Q: The target is an ABM domain-containing protein from Haladaptatus.

Target sequence: MSEVVLVRQQLRPRKTEKLREWCAELEAREDEVMETLDNERVFTEARFLRSSEDGDFLFTFMEADDIEATKEAVEASEFDIDDDHAEVMDDVLVSGSTELLTPLDYFSNSARM

Starting minibinder sequence: MDLRKVFDEYAKLIKENPDETLKKALKKVVKKFGLNEKEAKALGSPVMPNNSGGAGDSEEEMFKKFEKLYKKLQ

Modelled complex:
């Protein structure tokens, strides 16, 4: 059974477009992204933006074989794209704003193709 | 080096100065405690990847990672 996490982070004022541009760049560099996901044993990673009058928030869903092993692999990463990602995230996210949401349930239908 | 004191200062700066990047907060701690490059990397690595955030660690978990990385320098 894989493990899932959902994290919410707050964006700095006027940094949302930079985040959108970076996510678009990640999609354009999909082969590099997939290499990192393989190294991390992450099965699914998805990002969601919530916009509101009170600010913008980034929600990140991740499904992995073993979340603690994933964290260790990320920390040890030598991939340039991971360095780029960390730099962008430091610029666009409010420092210390990370909140781990409590998972309630998770279903993954094995009929998926 | 007093690892707890160093880490607690970094965590305090992050909480008190949300408008500053983690990189800037780390530079302040480096200056205050005289950290070398390897020590600075050990302090910054556990906190930095909010990658994703998908993986948010507690402060205590991050301290233990810092301590582990620091011990490898010895």
């Amino acid at each position: 059974m894989s493990e899932v996490v959902l994290v919410r982070q707050q964006l700095r004022p006027r940094k949302t477009e930079k985040l959108r541009e970076w996510c678009a760049e990640l999609e354009a560099r999909e082969d590099e992204v997939m290499e990192t996901l393989d190294n991390e044993r992450v099965f699914t990673e998805a990002r969601f933006l919530r916009s509101s009058e009170d600010g913008d928030f980034l929600f990140t869903f991740m499904e992995a074989d073993d979340i603690e092993a994933t964290k260790e692999a990320v920390e040890a990463s030598e991939f340039d794209i991971d360095d780029d990602h960390a730099e962008v995230m430091d610029d666009v996210l409010v420092s210390g704003s990370t909140e781990l949401l409590t998972p309630l349930d998770y279903f993954s239908n094995s009929a998926r193709m | 080096m007093d690892l707890r004191k160093v880490f607690d200062e970094y965590a305090k700066l992050i909480k008190e100065n949300p408008d500053e990047t983690l990189k800037k907060a780390l530079k302040k701690v480096v200056k205050k405690f005289g950290l070398n490059e390897k020590e600075a990397k050990a302090l910054g690595s556990p906190v930095m990847p909010n990658n994703s955030g998908g993986a948010g660690d507690s402060e205590e978990e991050m301290f233990k990672k810092f301590e582990k990385l620091y011990k490898k320098l010895q």

A: Every structure and binding outcome here comes from computation rather than experiment.

Q: Is predicted binding tighter or looser after Asn51Gln in the binder?

A: Looser. Asn51, in the binder's third helix, hydrogen-bonds to the target's His85 and rests against it. Glutamine offers the same amide with a longer reach, which may spoil that fit, but the variant cannot be placed reliably on the target. The starting design remains the template, meaning the best design so far.

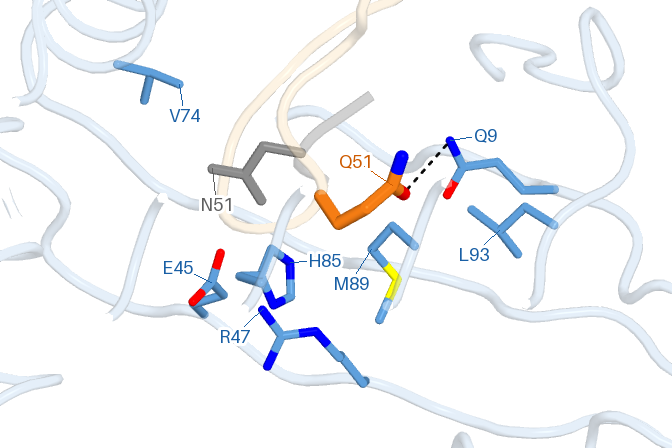
Asn51Gln near the target's Gln9, His85 and Met89, with the old side chain gray, the new one orange and target residues blue. Here and below, any dashes link polar atoms that lie close in one sampled model; the discussion ignores those that don't recur across predictions.

Q: What is the expected binding outcome of Ile14Pro with Ala55Gly?

A: Probably diminished binding. Ile14, in the first helix, touches the target's Ser95, and the backbone of loop residue Ala55 hydrogen-bonds to the target's Lys71. The variant's position is uncertain. Proline can break a helix and glycine can loosen a loop, so either might be responsible. Neither is kept.

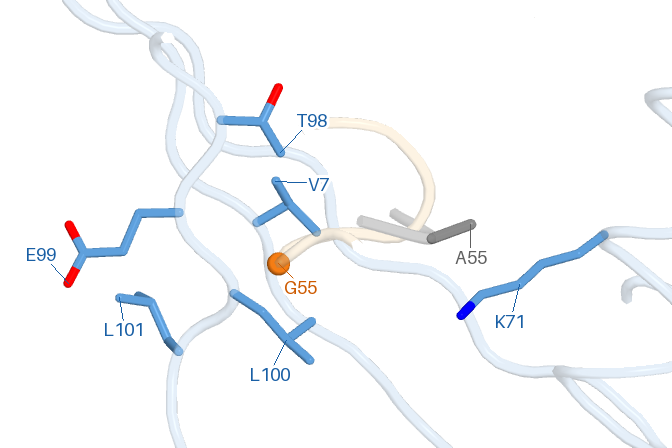
Ala55Gly, overlaid on the template's pose, near the target's Val7, Lys71 and Leu100.

Q: Can you tell me whether Gly53Arg with Gly54Thr damages the interface?

A: No, it is predicted to benefit binding. Neither glycine has a lasting contact with the target. Arg53, in the third helix, forms salt bridges with the target's Glu40 and Glu45 and lies against Met62, Thr70 and Val74, though the like-charged Arg47 is close. Thr54, in the following loop, leans on the target's Lys71.

The binder also shifts: Asn50 gains a hydrogen bond to the target's Gly96 backbone, and Ala55 gives up its bond to Lys71 while meeting Leu100. Arginine looks well suited to acidic residues beside a nonpolar patch, but the two mutations cannot be judged separately. Both enter the template.

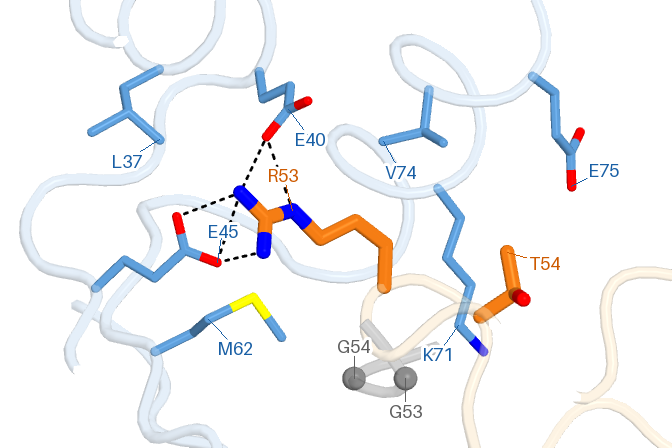
Gly53Arg and Gly54Thr near the target's Glu40, Glu45 and Lys71, with the earlier binder overlaid on the variant's pose.

Q: State how Thr21His with Lys23Asp alters the modelled interaction.

A: It is greatly diminished. In the template, loop residue Thr21 sits against the target's Asp90, which also accepts a hydrogen bond from the backbone of Lys23 in the second helix. No dependable placement emerges for the variant. Histidine may crowd the spot, or Asp23 may repel Asp90. The template stands.

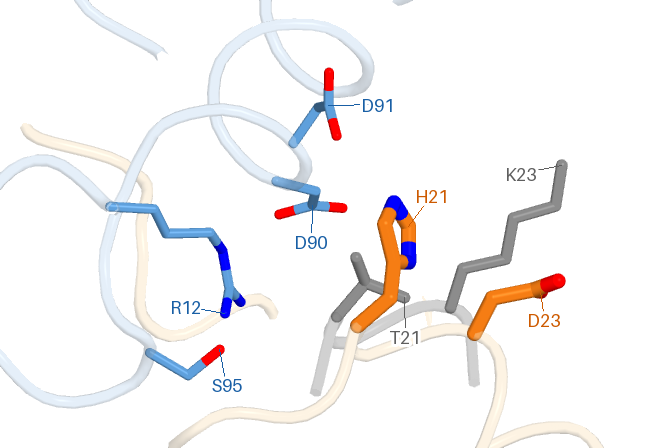
Thr21His and Lys23Asp near the target's Arg12, Asp90 and Asp91.

Q: How does Arg53Lys with Ala55Met change predicted affinity?

A: It probably lowers it. Lys53 preserves the salt bridges to the target's Glu40 and Glu45, so a lost charge pair is not the explanation. At binder position 55, alanine touches the target's Val7 and Leu100, whereas methionine reaches Val5, Met62, Ile67 and Lys71. That relocation may be costly, or lysine may fit less well than arginine. Both mutations are dropped.

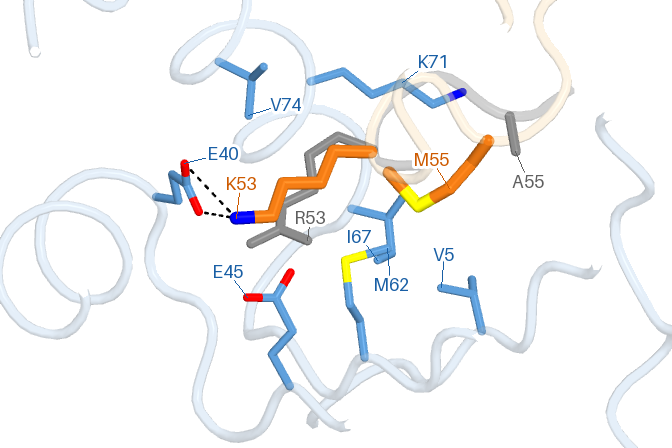
Arg53Lys and Ala55Met near the target's Val5, Glu40, Glu45 and Met62.

Q: Is the Pro18Leu and Asp57Ser variant a predicted improvement over the template?

A: No, it's a step backward. Both positions are in binder loops. Leu18 retains the backbone hydrogen bond to the target's Arg12 and touches Val94, but lacks proline's main-chain bond with Ser95. Ser57 replaces a salt bridge to the target's Lys71 with a hydrogen bond, while removing a negative charge near Glu75. The binder's Asn50 also lets go of Gly96. These losses plausibly outweigh the gains, and the template is unchanged.

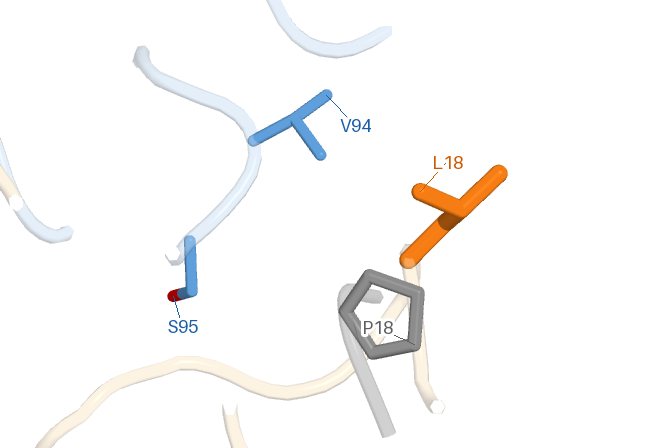
Pro18Leu beside the target's Val94 and Ser95.

Q: Is modelled binding tighter or looser after Ala55Leu alone?

A: Looser. Like methionine, leucine leaves the target's Val7 and Leu100 for Val5, Met62, Ile67 and Lys71. The binder's Arg53 settles against Glu40, but Pro18 loses its main-chain bond with Ser95. On this template, a larger side chain at 55 seems to cost something elsewhere, so alanine stays.

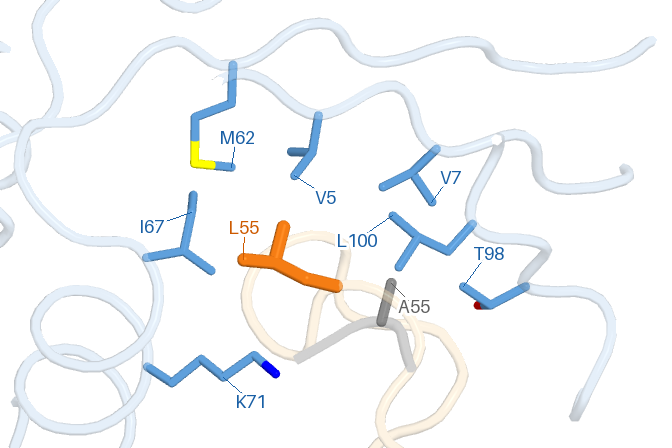
Ala55Leu among the target's Val5, Val7, Met62, Ile67, Lys71 and Leu100.

Q: What is the expected outcome of Thr21Asn with Asn51Ser?

A: Probably much diminished binding. Thr21 rests on the target's Asp90, while Asn51 in this template only grazes Gln9, Val74 and Thr98. The variant has no trustworthy pose to inspect. Suspicion falls on losing threonine's compact, branched shape, but Asn51 has also proved sensitive. Neither mutation is retained.

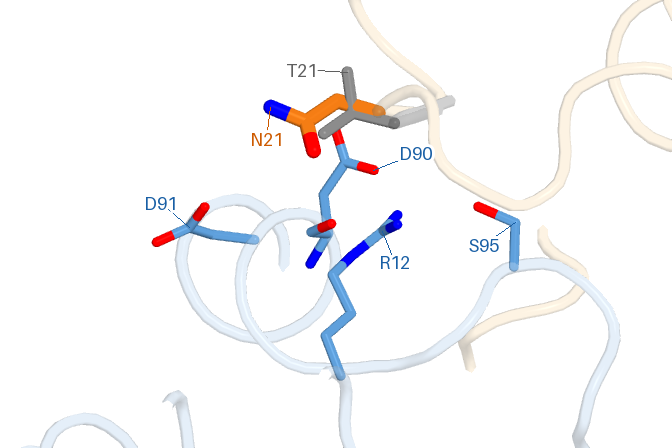
Thr21Asn near the target's Arg12, Asp90 and Ser95.

Q: Does Asn50Glu damage the interface?

A: Yes, predicted binding suffers. Asn50, in the third helix, hydrogen-bonds through its backbone to the target's Gln9 and through its side chain to the Gly96 backbone. Glutamate maintains these, adds a bond to Thr98 and lies against Ser95 and Gly96. The contacts do not explain the decline, though stripping water from a charged group could be costly. Asn50 stays.

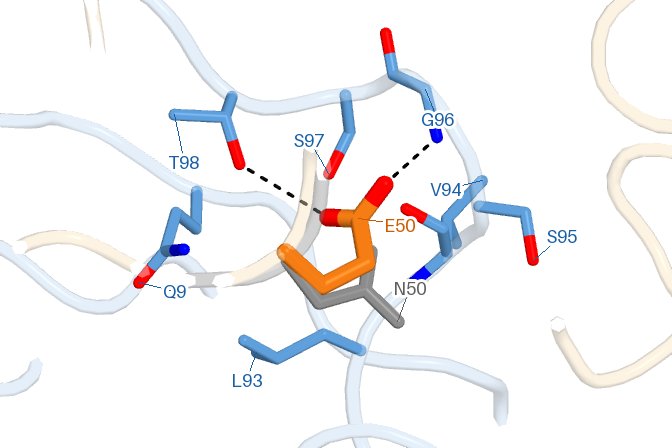
Asn50Glu near the target's Gln9, Ser95, Gly96 and Thr98.

Q: State how Pro49Ser alters the predicted interaction.

A: It is greatly enhanced. Pro49, in the third helix, has a backbone hydrogen bond to the target's Thr98, whereas Ser49 merely brushes Val74 and Glu75. The larger change is a shift of the binder. Its Met48 comes to rest on the target's Ala86 and Asp90, and Asn51 takes over the backbone bond to Gln9 from Asn50. Asn50 also releases Gly96, and Ser52 leaves Val7.

Since serine itself touches so little, the gain probably comes from removing proline's constraint on the backbone and letting the helix reseat. This variant becomes the template.

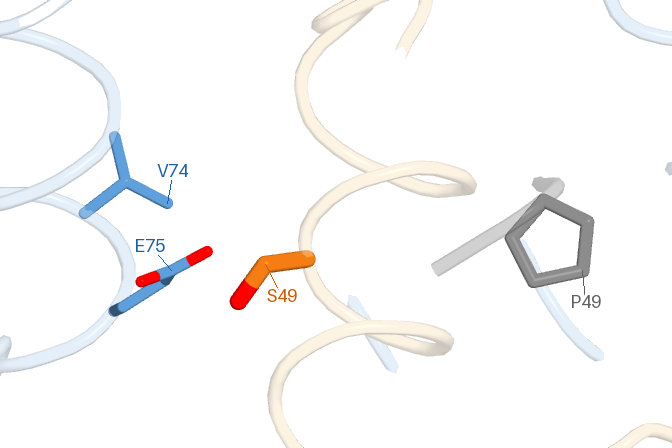
Pro49Ser near the target's Val74 and Glu75, with the earlier binder overlaid on the variant's pose.

Q: How does Met48Thr change expected affinity?

A: It probably lowers it sharply. Threonine makes no stable contact where methionine covers the target's Ala86 and Asp90. The binder moves, Asn51 loses its bond to Gln9, and Ser52 loses both its backbone bond to His85 and its contact with Ala86. New contacts with the target's Val7, Met62 and Glu75 do not compensate. Methionine's long nonpolar side chain appears to anchor the third helix, and it stays.

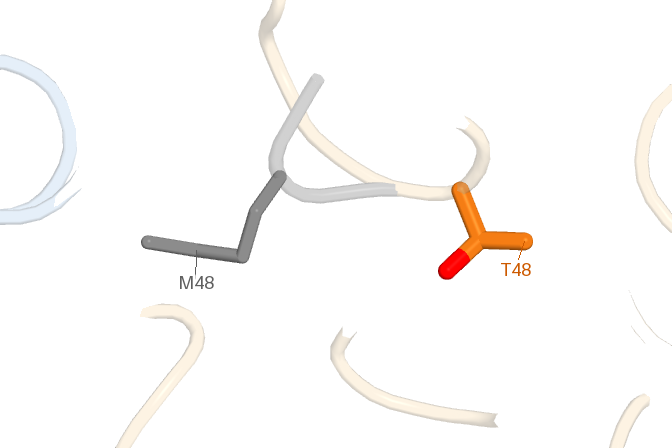
Met48Thr, with the earlier binder overlaid on the variant's pose and no target residue near enough to draw.

Q: Is Leu22Lys with Asn50Asp a predicted improvement over the template?

A: No, it's a long step backward. Lys22, in the second helix, keeps leucine's backbone bond and side-chain contact with the target's Asp90. Asp50 loses asparagine's faint touch on Thr98. Elsewhere, the binder's Ala55 meets Val7, but Met48 leaves Ala86, and Ser52 leaves His85 and Ala86. Either new charge could be unsettling the third helix, so the template keeps its original residues.

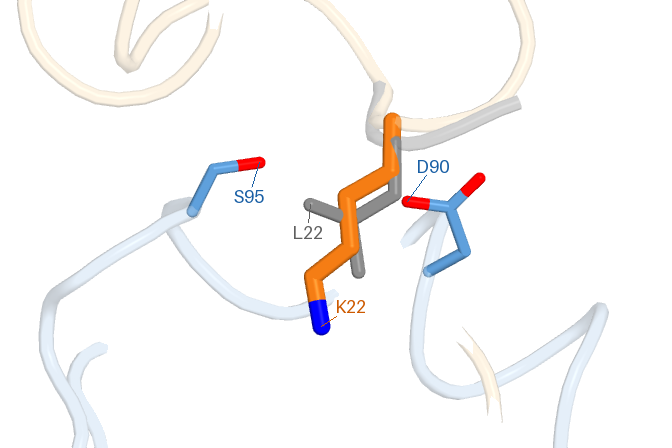
Leu22Lys beside the target's Asp90 and Ser95.

Q: Is predicted binding tighter or looser after Ile14Leu with Asn51Glu?

A: Much looser. Leu14 fails to hold isoleucine's contact with the target's Ser95. Glu51 keeps the backbone bond to the target's Gln9 and adds a hydrogen bond to Thr98, while the binder's Ala55 meets Val7. These small changes hardly account for so large a drop. Altered shape at 14 or a poorly solvated charge at 51 might contribute. Both are discarded.

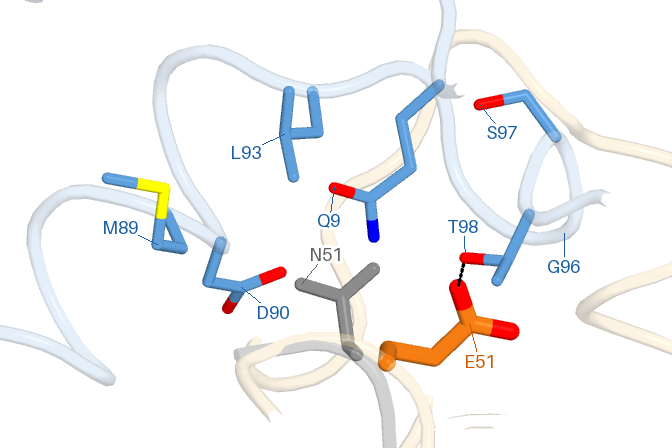
Asn51Glu near the target's Gln9, Asp90 and Thr98.

Q: What is the expected outcome of Asp19Tyr with Thr21Asp?

A: Probably much diminished binding. Tyr19 preserves the loop's backbone bond to the target's Arg12 and spreads over Arg12, Pro13 and Val94, but the binder's Pro18 loses its own bond to Arg12. Asp21 still touches the target's Asp90, now setting one negative charge against another. Repulsion is a plausible cause, although tyrosine may also disturb the loop. The template stands.

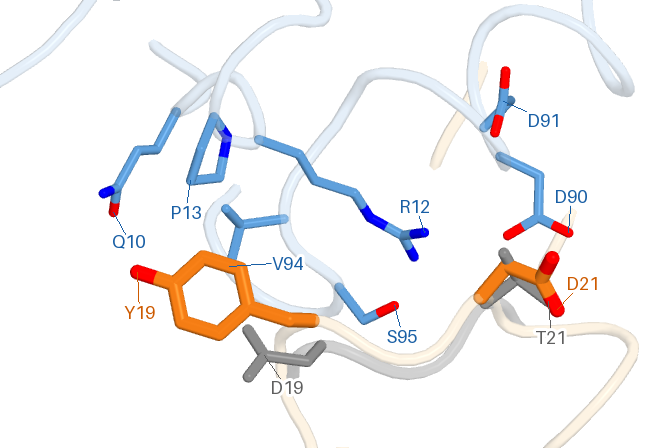
Asp19Tyr and Thr21Asp near the target's Arg12, Pro13, Asp90 and Val94.

Q: Would you say Glu20Gln with Ser49Thr damages the interface?

A: No, predicted binding holds about level. Loop residue 20 keeps its backbone bond to the target's Ser95 but loses the one to Arg12. Thr49 touches the target's Val74 more fully than serine does and hydrogen-bonds to Glu75, while the binder's Thr54 meets Met62. The gains and the loss may offset each other, or all be minor. Neither mutation is adopted.

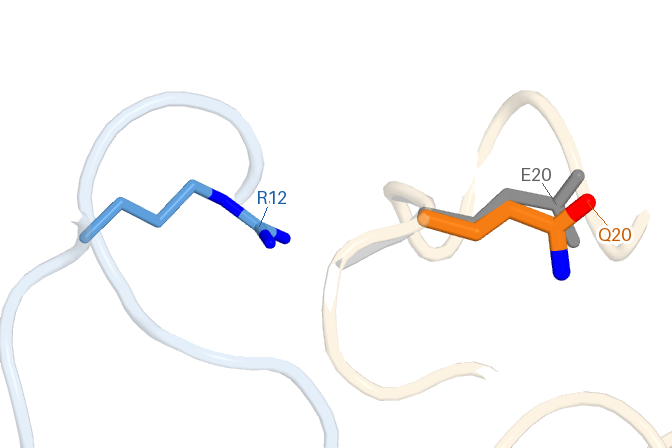
Glu20Gln beside the target's Arg12.

Q: State how Thr54Gly with Ala55Leu alters the modelled interaction.

A: It is enhanced. Thr54 only skims the target's Val5 and Val7, and glycine likewise skims these and Gln9. Leu55 lies against the target's Lys71, which alanine scarcely reaches, although the binder's Ser52 loses contact with Met89.

Leucine alone is unfavorable on the earlier template, so context seems to matter. Flexible glycine next door, or the pose that comes with Ser49, may let it settle on the nonpolar stem of the lysine. Glycine could also help in its own right. Both mutations join the template.

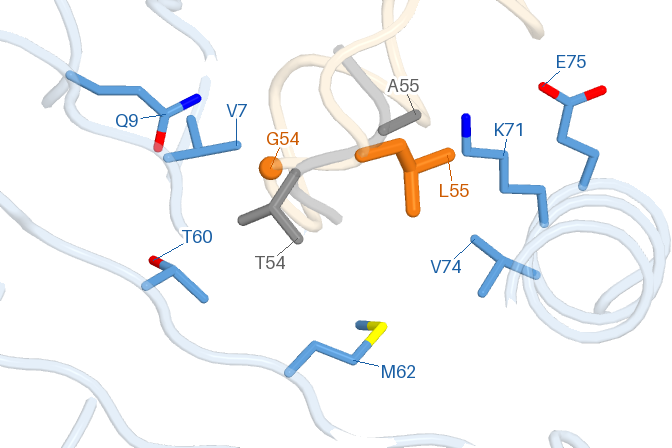
Thr54Gly and Ala55Leu near the target's Val7, Gln9, Met62 and Lys71.

Q: How does Glu20Gln alone change predicted affinity?

A: It probably leaves it unchanged. Here glutamine retains the backbone bonds to the target's Arg12 and Ser95. Because this position binds through its main chain, its charge seems to matter little. The template keeps Glu20.

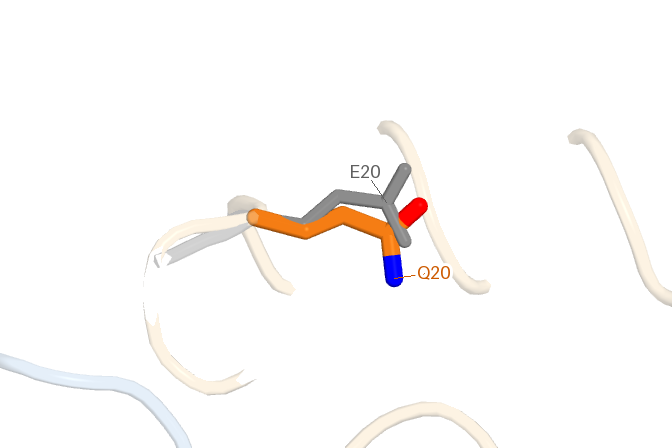
Glu20Gln, with no target residue near enough to draw.

Q: Is Leu55Ala with Lys65Met a predicted improvement over the template?

A: No, it's on par. Ala55 touches the target's Val5 instead of Lys71. Met65, in the fourth helix, still rests on the target's Glu75 but cannot form lysine's salt bridge. Meanwhile, the binder's Asn51 bonds to the Met89 backbone, Ser52 regains Met89, and Lys68 pairs with the target's Glu72. These gains may balance the losses, and the template is unchanged.

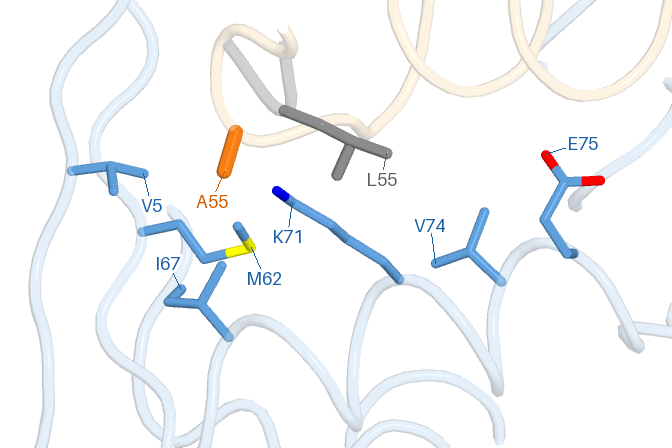
Leu55Ala near the target's Val5, Met62 and Lys71.

Q: Which design is best overall?

A: The template formed by Thr54Gly with Ala55Leu. It has a confidently modelled interface and is predicted to bind far better than the start. With position 54 back to glycine, its net mutations are Pro49Ser, Gly53Arg and Ala55Leu.

Final sequence: MDLRKVFDEYAKLIKENPDETLKKALKKVVKKFGLNEKEAKALGSPVMSNNSRGLGDSEEEMFKKFEKLYKKLQ

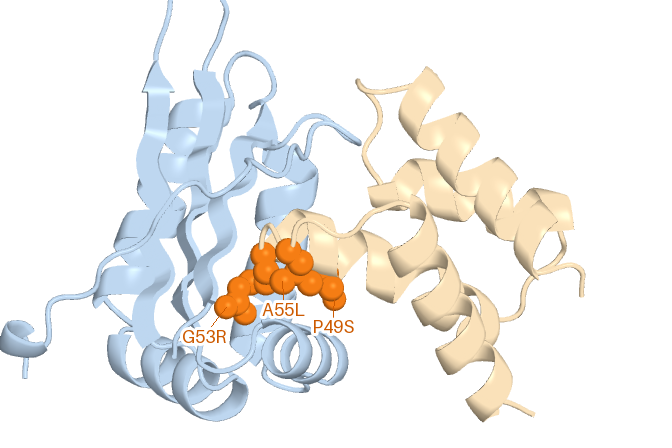
The final complex, with the target pale blue, the binder pale orange and side chains that differ from the start as orange spheres.

Q: What does this target want from a binder?

A: The predictions favor a stretch at binder positions 18 to 23 whose backbone bonds to the target's Arg12, Ser95 and Asp90, with Ile14 beside Ser95. Glutamate or glutamine serves at 20. Compact, neutral threonine looks safest at 21, though its replacements all come with a second mutation.

In the third helix, they favor long, nonpolar Met48 against the target's Ala86 and Asp90, a small polar residue rather than proline at 49, and positively charged Arg53 facing Glu40 and Glu45. The backbones of Asn51 and Ser52 hold the target's Gln9 and His85. Beyond the helix, Gly54 with Leu55 suits the target's Lys71, and Asp57 and Lys65 pair with Lys71 and Glu75, although neither Leu55 nor Lys65 appears indispensable.

They argue against threonine at 48 and glutamate at 50 and, less certainly, against other acidic residues at 21, 23, 50 or 51. Bulk at 55 depends on its surroundings, and added contacts are no guarantee of better predicted binding.